# Side-chain swaps in a nanobody against a GIY-YIG domain protein

The target is a GIY-YIG domain-containing protein from Katanobacteria.

Target sequence: MYHVYLLKDDSSKLYLGYSRNLKLAMDQHLHGKIAATRRMNNPFLYYYESYDDEHIAKEREKDLKSYGQSYSDLLKRIQLHIV

Starting nanobody, numbered sequentially along the chain: QVQLQESGGGLVQAGGSLRLSCAASGRIGSPHSFGWFRQAPGTEREFVAAILREFEITYYADSVKGRFTISIDKAKNTVYLQMNSLKPEDTAVYYCAASPLPRPRTGYDYWGQGTQVTVSS

Structure prediction before any mutation:
């Protein structure tokens, strides 16, 4: 499985990532082993998508990392599921 | 509706261990996350540990890292908190919490009644 994911921290900062092993990736983020997220306060797994096909997952990652309409649409959809 | 039942609390000497259990039941499907919180007299309830059911991703408060381990038995929908090297400062009522959303530290929707843990010196 190939995962595209979002982390969120206490200040509502977001980080968009990709991993083949989400548990390992989260362990690395939480122990400060990933520079891009080391400054985040208590980052947590806010959202994820999982794919059987690496090519599809990498295309999704690329599309979201343009931070355009697809990214904005995703954020709106996540917030619609707020309890 | 989800119901949470904690068990395993008690009196233990400093340096000892306890294992708390939290059985989840109810009509909502599997919650996405479980957490443990604790509250000592005269303090605010504080986060202890959380686990996301899907990938068993775990989160810990700094004060318990290396001493406490959260785990889940997905088949029983039961969460455990293994507490080792207990200190008098760990004395509190421990609460199990659950959410249908991936929530590690705040915003939990369902809460158990609590189980007392007392650590004597």
């Amino acid at each position: 499985m190939y995962h595209v994911y979002l982390l969120k921290d206490d200040s509502s900062k977001l980080y968009l990532g990709y991993s083949r092993n989400l548990k390992l990736a989260m362990d690395q983020h939480l122990h400060g082993k990933i520079a891009a997220t080391r400054r985040m306060n208590n980052p947590f797994l806010y959202y994820y998508e999982s794919y059987d096909d690496e090519h599809i997952a990498k295309e999704r990652e690329k599309d979201l990392k343009s931070y355009g309409q697809s990214y904005s649409d995703l954020l709106k959809r996540i917030q619609l599921h707020i309890v | 509706q989800v119901q949470l039942q904690e068990s395993g609390g008690g009196l233990v000497q400093a340096g000892g261990s306890l294992r708390l259990s939290c059985a989840a039941s109810g009509r909502i499907g599997s919650p996405h996350s479980f957490g443990w919180f604790r509250q000592a007299p005269g303090t605010e309830r504080e986060f202890v540990a959380a686990i996301l059911r899907e990938f068993e991703i775990t989160y810990y408060a700094d004060s318990v890292k290396g001493r406490f381990t959260i785990s889940i038995d997905k088949a029983k929908n039961t969460v455990y908190l293994q507490m080792n090297s207990l200190k008098p400062e760990d004395t509190a009522v421990y609460y199990c919490a659950a959410s249908p959303l991936p929530r590690p530290r705040t915003g939990y929707d369902y809460w158990g009644q609590g189980t007392q843990v007392t650590v004597s010196s």

All structures here are computed, and the effect of each swap is judged from the predicted interface rather than measured.

## The CDR2 region

What does F55I do to the nanobody? F55, in CDR2, rests against the target's H3, L22 and Y48. Predicted affinity decreases sharply from that of the starting design, which stays the incumbent, or best design so far. The variant cannot be placed on the target with confidence. Isoleucine is hydrophobic too, but it probably cannot cover the same surface as a flat ring.

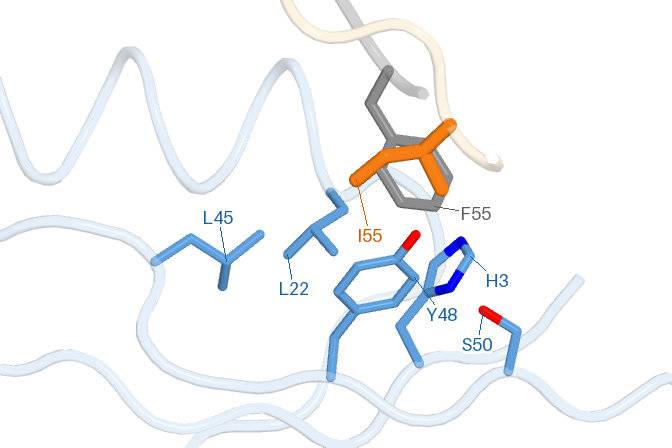
F55I beside target H3, L22, L45, Y48 and S50, with the old side chain gray, the new one orange and target residues blue. The close-ups each come from a single predicted structure, whose polar contacts are dashed; some don't hold up in repeat predictions, and the text doesn't count them.

How does T58L compare? T58 only grazes the target's L30. Predicted binding is essentially unchanged, and the incumbent stays. Leucine brushes target K23 and L30, and the nanobody's E56 gains a backbone hydrogen bond to K23. The side chain seems too peripheral for extra hydrophobic bulk to matter.

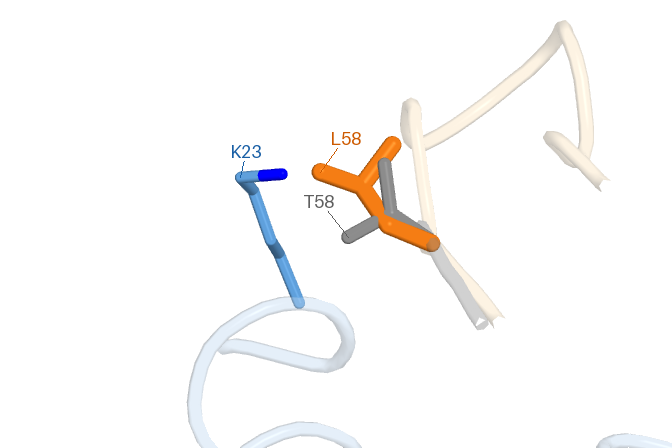
T58L with target K23.

What happens with I57V, which removes one carbon? I57 lies against K23 and M26 on a target helix. The modelled interaction gets weaker, so isoleucine is retained. Valine still meets M26 but no longer reaches K23, suggesting that the extra carbon fills useful space.

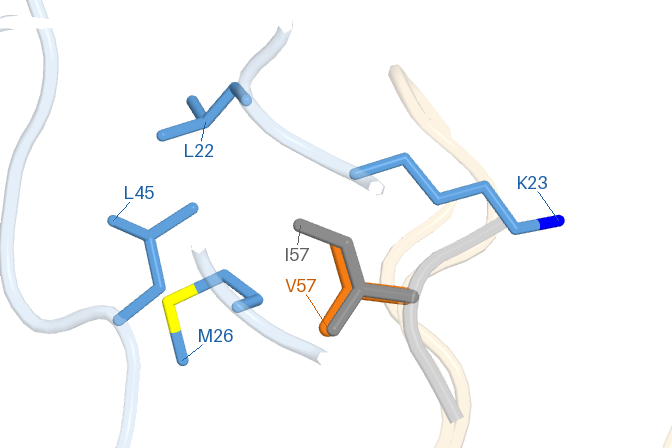
I57V with target L22, K23, M26 and L45.

How does F55L fare at the site where the ring meets target H3, L22 and Y48? It is predicted to be very damaging and is dropped. No reliable pose emerges. Leucine branches at the same carbon as phenylalanine, so its failure alongside isoleucine points to a need for the ring's size or flatness.

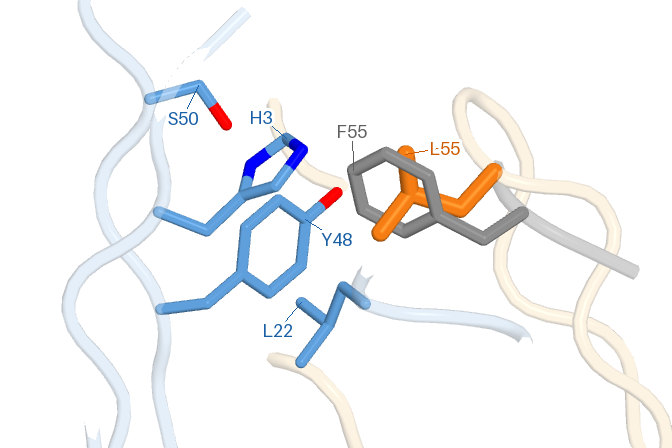
F55L with target H3, L22, Y48 and S50.

## CDR2 together with CDR3

What follows from L52R+F55I+R103L+R105Y? In CDR2, L52 contacts target L45, and F55 covers H3, L22 and Y48. In CDR3, R103 has no steady partner, while R105 leans on target N42 and hydrogen-bonds to it. Predicted binding is greatly reduced, and the incumbent stands. The variant has no dependable placement. F55I does as much alone, so the other swaps cannot be judged.

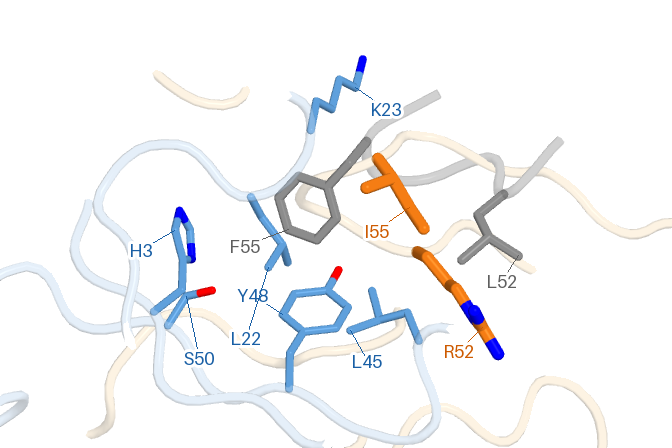
F55I and L52R with target H3, L22, K23, L45, Y48 and S50.

And F55L+I57D+Y59V+R105S? These replace the ring at 55, the contact of I57 with target K23 and M26, and the bond from R105 to target N42. They also remove Y59, which lies against target M26, L30 and F44 and hydrogen-bonds to the backbone of L45. The set is expected to hurt badly and is discarded. Its pose is uncertain. F55L could account for that, although a charged aspartate beside M26 and a small valine at 59 may add to the loss.

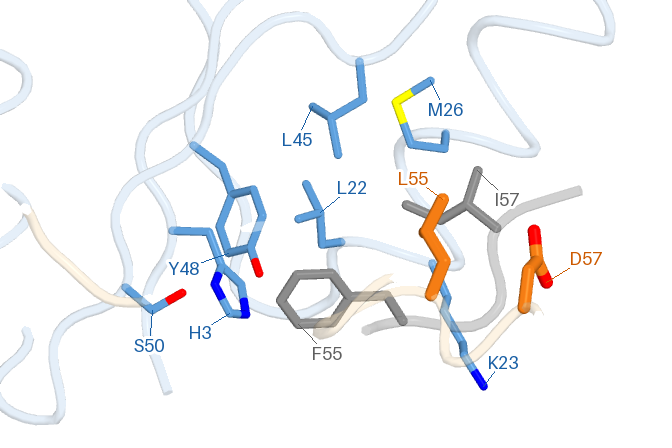
F55L and I57D with target H3, L22, K23, M26, L45, Y48 and S50.

## Position 59

What is the effect of Y59F, which removes only a hydroxyl? The tyrosine combines contacts to target M26, L30 and F44 with its hydrogen bond to the L45 backbone. The modelled interaction gets much weaker, and tyrosine stays. No convincing complex is predicted even though the ring remains. The likely cause is loss of the hydrogen bond, which may fix the ring in place and satisfy a backbone group on the target strand.

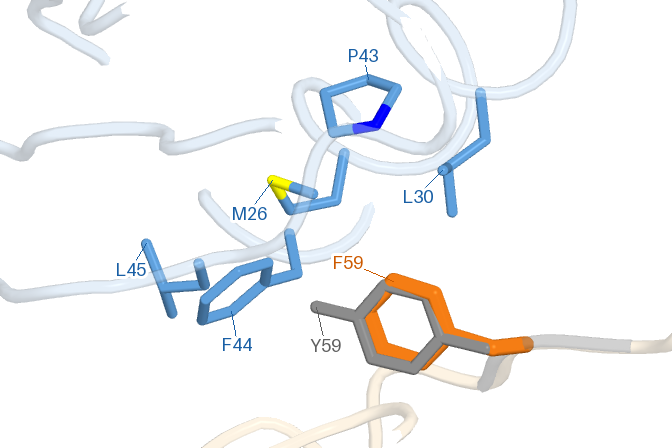
Y59F laid onto the earlier design's pose, with target M26, L30, P43, F44 and L45.

## CDR3 positions 100 and 101

What does L101G change? L101 makes only glancing contact with H81 and V83 at the target's C-terminal end. Predicted affinity increases, and this variant becomes the incumbent. Glycine has no steady contact, so new packing at this position does not explain the gain. Removing a poorly placed side chain, or freeing the backbone, may help CDR3 settle.

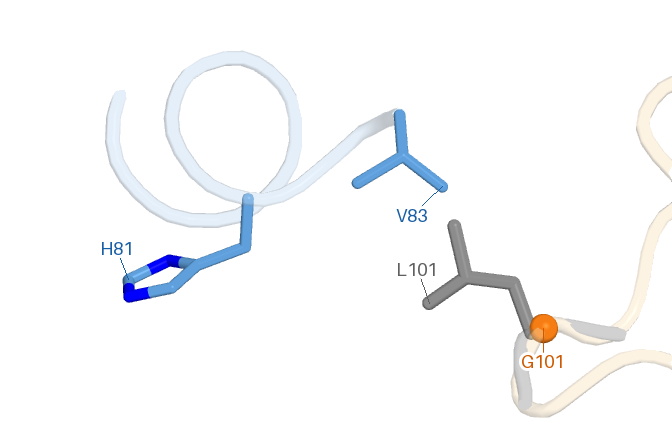
L101G with target H81 and V83.

With G101 in place, what does P100L do? P100 has no consistent contact with the target. Predicted binding is improved, and L100 is carried forward. Leucine does not engage the target either, but the nanobody's P102 now sits against target F44 and I82. The benefit is probably indirect, with the loop shifting once the constraint of proline at 100 is lifted.

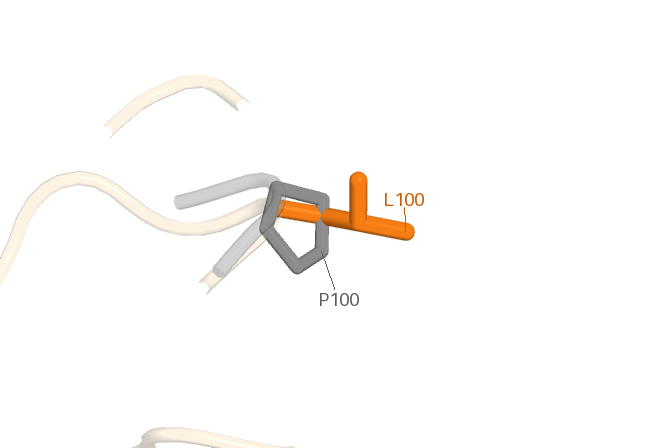
P100L, with no target residue close enough to be drawn.

## Positions 52 to 59 and their CDR3 neighbours

How does the updated design respond to Y59E? Here Y59 contacts target L30 and F44 and keeps its hydrogen bond to the L45 backbone. Predicted affinity falls steeply, leaving the incumbent in place. The variant finds no trustworthy pose. Glutamate is polar, but it lacks both the ring and the hydroxyl donor, and it would bring a charge to hydrophobic neighbours. Together with Y59F, this suggests that the site needs tyrosine's particular combination of shape and bonding.

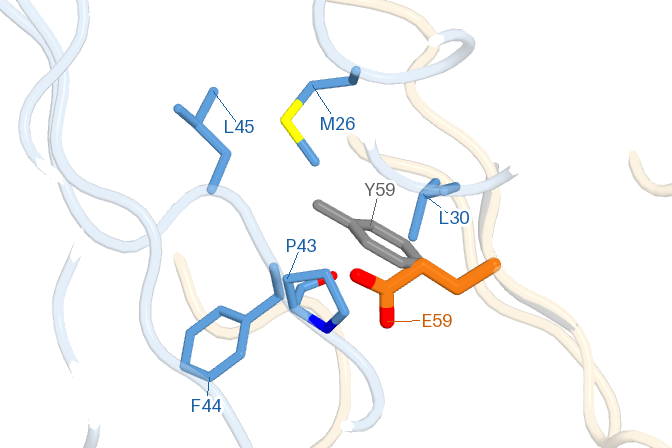
Y59E laid onto the earlier design's pose, with target M26, L30, P43, F44 and L45.

What about I57L, an exchange of isomers? I57 still rests on target K23 and M26. The swap is predicted to be highly damaging and is not kept. The binding mode becomes uncertain. Valine, which branches next to the backbone as isoleucine does, cost less, so the position of the branch seems to matter more than the number of carbons.

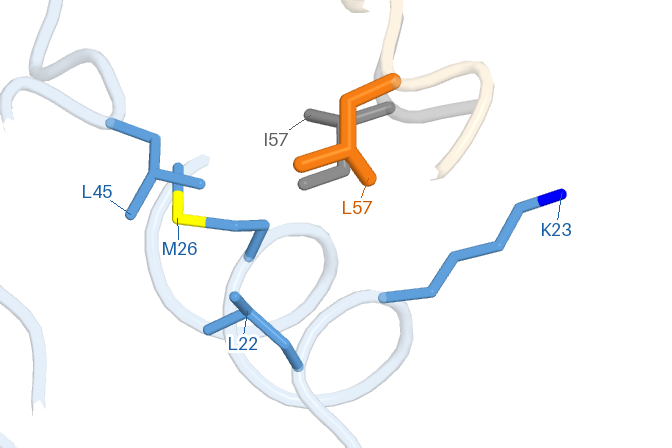
I57L with target L22, K23, M26 and L45.

What comes of L52I+F55Y+Y59L+P104F? On the target, L52 touches L45, F55 meets H3, L22 and Y48, Y59 engages L30, F44 and the L45 backbone, and P104 lies on F44. Predicted binding is far below the incumbent's, and none of the swaps is kept. No firm pose is found. Y59L is a plausible culprit because it removes both ring and hydroxyl, but the variant cannot show whether tyrosine alone would be tolerated at 55.

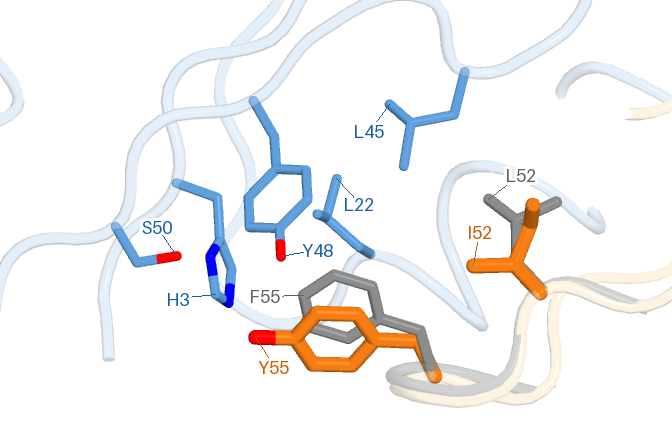
F55Y and L52I laid onto the earlier design's pose, with target H3, L22, L45, Y48 and S50.

What does F55R do where the ring touches target H3, L22 and Y48? The modelled interaction weakens drastically, and F55 remains. The complex is no longer predicted with confidence. Arginine has a flat end group, but it is charged and flexible. Like isoleucine and leucine, it appears unable to replace a rigid, nonpolar ring.

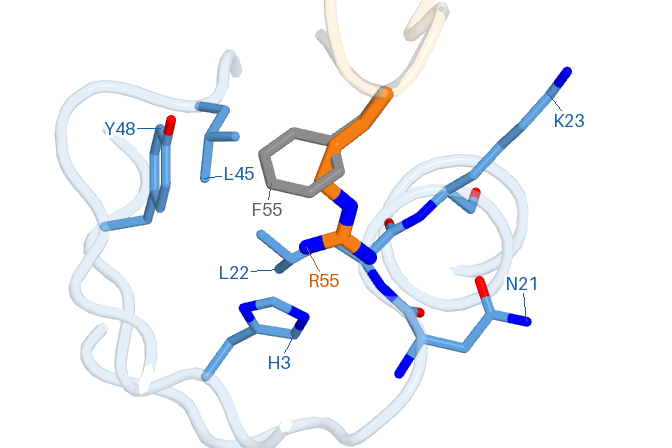
F55R laid onto the earlier design's pose, with target H3, N21, L22, K23, L45 and Y48.

How does L52G+I57L+P102Q+R105G perform? On the target, L52 contacts L45, I57 contacts K23 and M26, P102 now nestles among F44, Y46 and I82, and R105 bonds to N42. The combination is expected to hurt severely, so the incumbent holds. Its placement is unresolved. I57L is enough to produce such a loss, which leaves the effects of the glycines and the glutamine unknown.

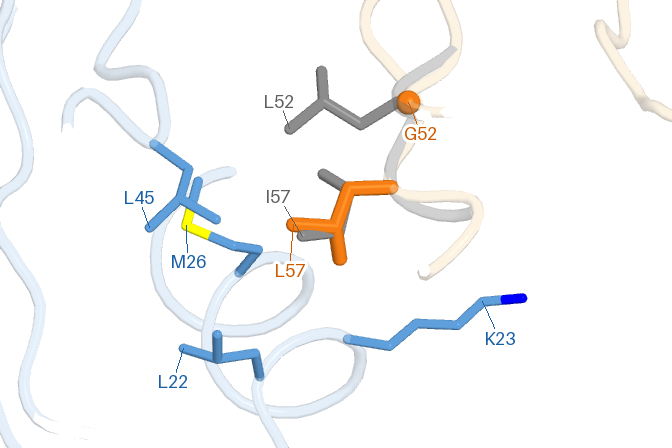
I57L and L52G laid onto the earlier design's pose, with target L22, K23, M26 and L45.

## Position 102 and the interface margins

What happens when P102L replaces the proline that lies against target F44, Y46 and I82? The swap is predicted to be advantageous and gives a new incumbent. Leucine gives up those contacts and meets target Y48 instead. Its longer hydrophobic side chain may make better use of the aromatic surface, though a change in loop shape could also contribute.

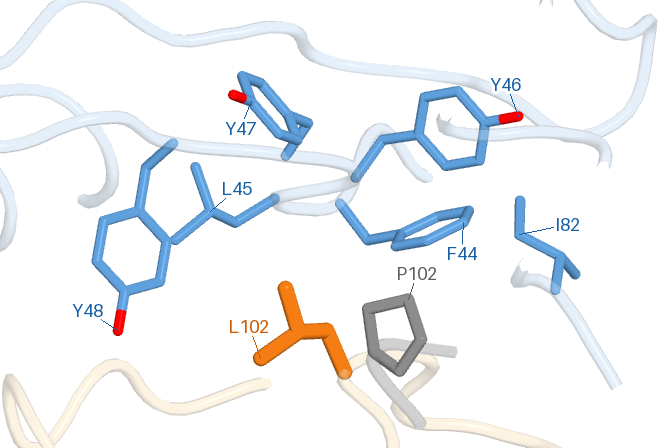
P102L with target F44, L45, Y46, Y47, Y48 and I82.

What does P31I do in CDR1, where P31 has no steady target partner? Predicted binding is about the same, and the swap is not adopted. Isoleucine also stays clear of the target, which probably explains the indifference.

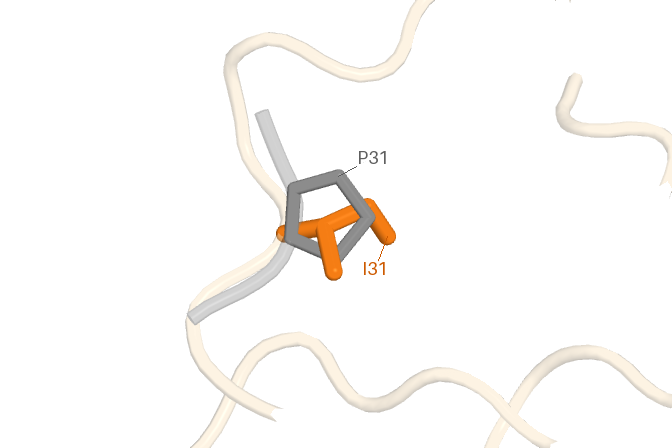
P31I, with no target residue close enough to be drawn.

And R53W? R53 belongs to CDR2 but makes no lasting contact with the target. The swap is predicted to be tolerated without a gain, so the incumbent keeps arginine. Tryptophan finds no partner either. A large ring seems to offer little without a surface to cover.

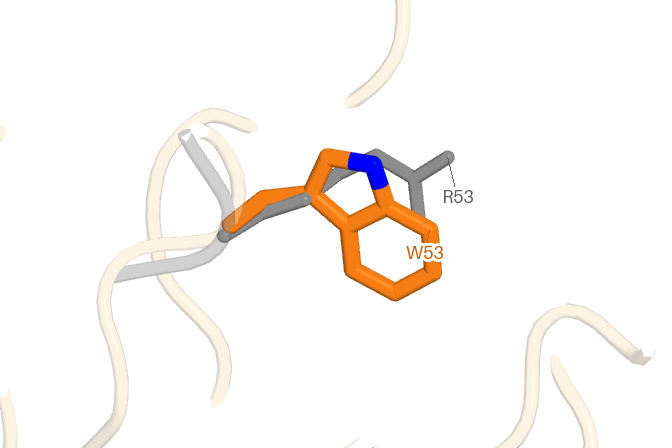
R53W, with no target residue close enough to be drawn.

What is the result of S33T+L52N+T58E+L102P? S33, in CDR1, has no steady contact, while L52 rests on target L45, T58 grazes L30 and L102 meets Y48. Predicted affinity increases, and the variant becomes the incumbent with all four swaps.

E58 forms a salt bridge with target K23. N52 only skims target L45, but F55 and I57 now both lie against it. The restored P102 returns to target F44, Y46 and I82, and T33 stays out of contact. The salt bridge and the repacking around L45 are plausible sources of the gain, but no swap can be credited separately. In particular, this does not show that proline beats leucine at 102, since the isolated comparison favored leucine.

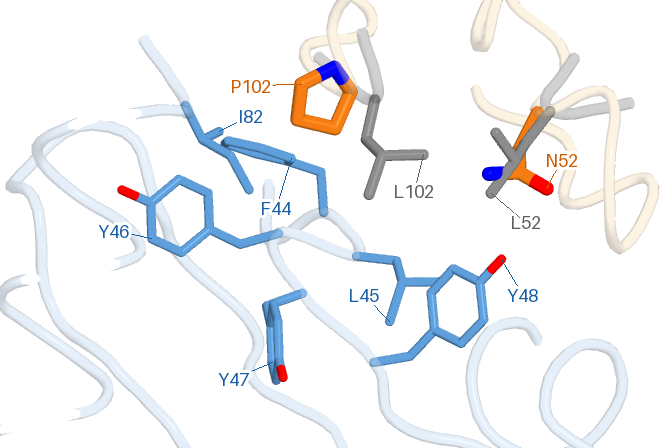
L102P and L52N with target F44, L45, Y46, Y47, Y48 and I82.

## The resulting complex

That last variant is the best design overall. It differs from the start by S33T+L52N+T58E+P100L+L101G, its predicted binding is much stronger, and its interface is modelled with confidence.

Final nanobody sequence: QVQLQESGGGLVQAGGSLRLSCAASGRIGSPHTFGWFRQAPGTEREFVAAINREFEIEYYADSVKGRFTISIDKAKNTVYLQMNSLKPEDTAVYYCAASLGPRPRTGYDYWGQGTQVTVSS

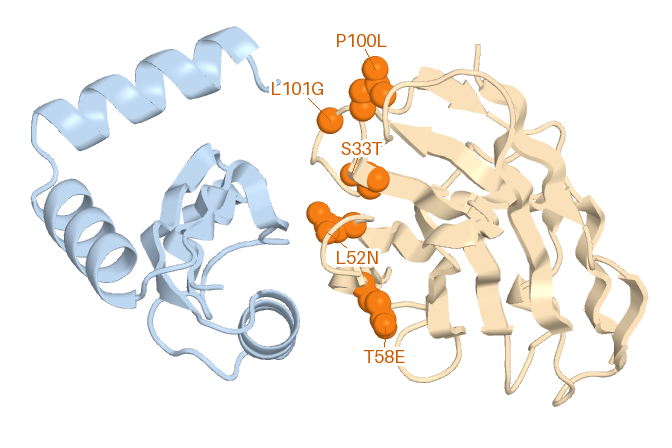
The whole final complex, with the target pale blue, the nanobody pale orange and side chains that differ from the start as orange spheres.

## What this target wants from a binder

The predictions favor three closely fitted CDR2 side chains. Phenylalanine at 55 covers target H3, L22, L45 and Y48. Isoleucine at 57 fits against target M26 and L45. Tyrosine at 59 lies on target L30 and F44 while hydrogen-bonding to the L45 backbone. Beside them, glutamate at 58 pairs with target K23, and asparagine is accommodated at 52, though both are supported only as part of a combined change.

In CDR3, the predictions favor leucine at 100 and glycine at 101, apparently for their effect on the loop, and a nonpolar residue at 102, where proline and leucine reach different parts of the target. In the final model, P102 contacts target F44, Y46 and I82, and P104 also rests on F44. R103 lies against target F44 and V83 and hydrogen-bonds to the V83 backbone, despite the like charge of target K8 nearby. R105 hydrogen-bonds to target N42. Positions 103 to 105 are never varied alone, so their side-chain requirements remain open.

The swaps to avoid, on these predictions, are aliphatic or charged replacements for the ring at 55, shortening or rebranching at 57, and loss of tyrosine at 59, even to phenylalanine. Added hydrophobic bulk at 31, 53 or 58, where there is little or no target surface to meet, brings no predicted gain.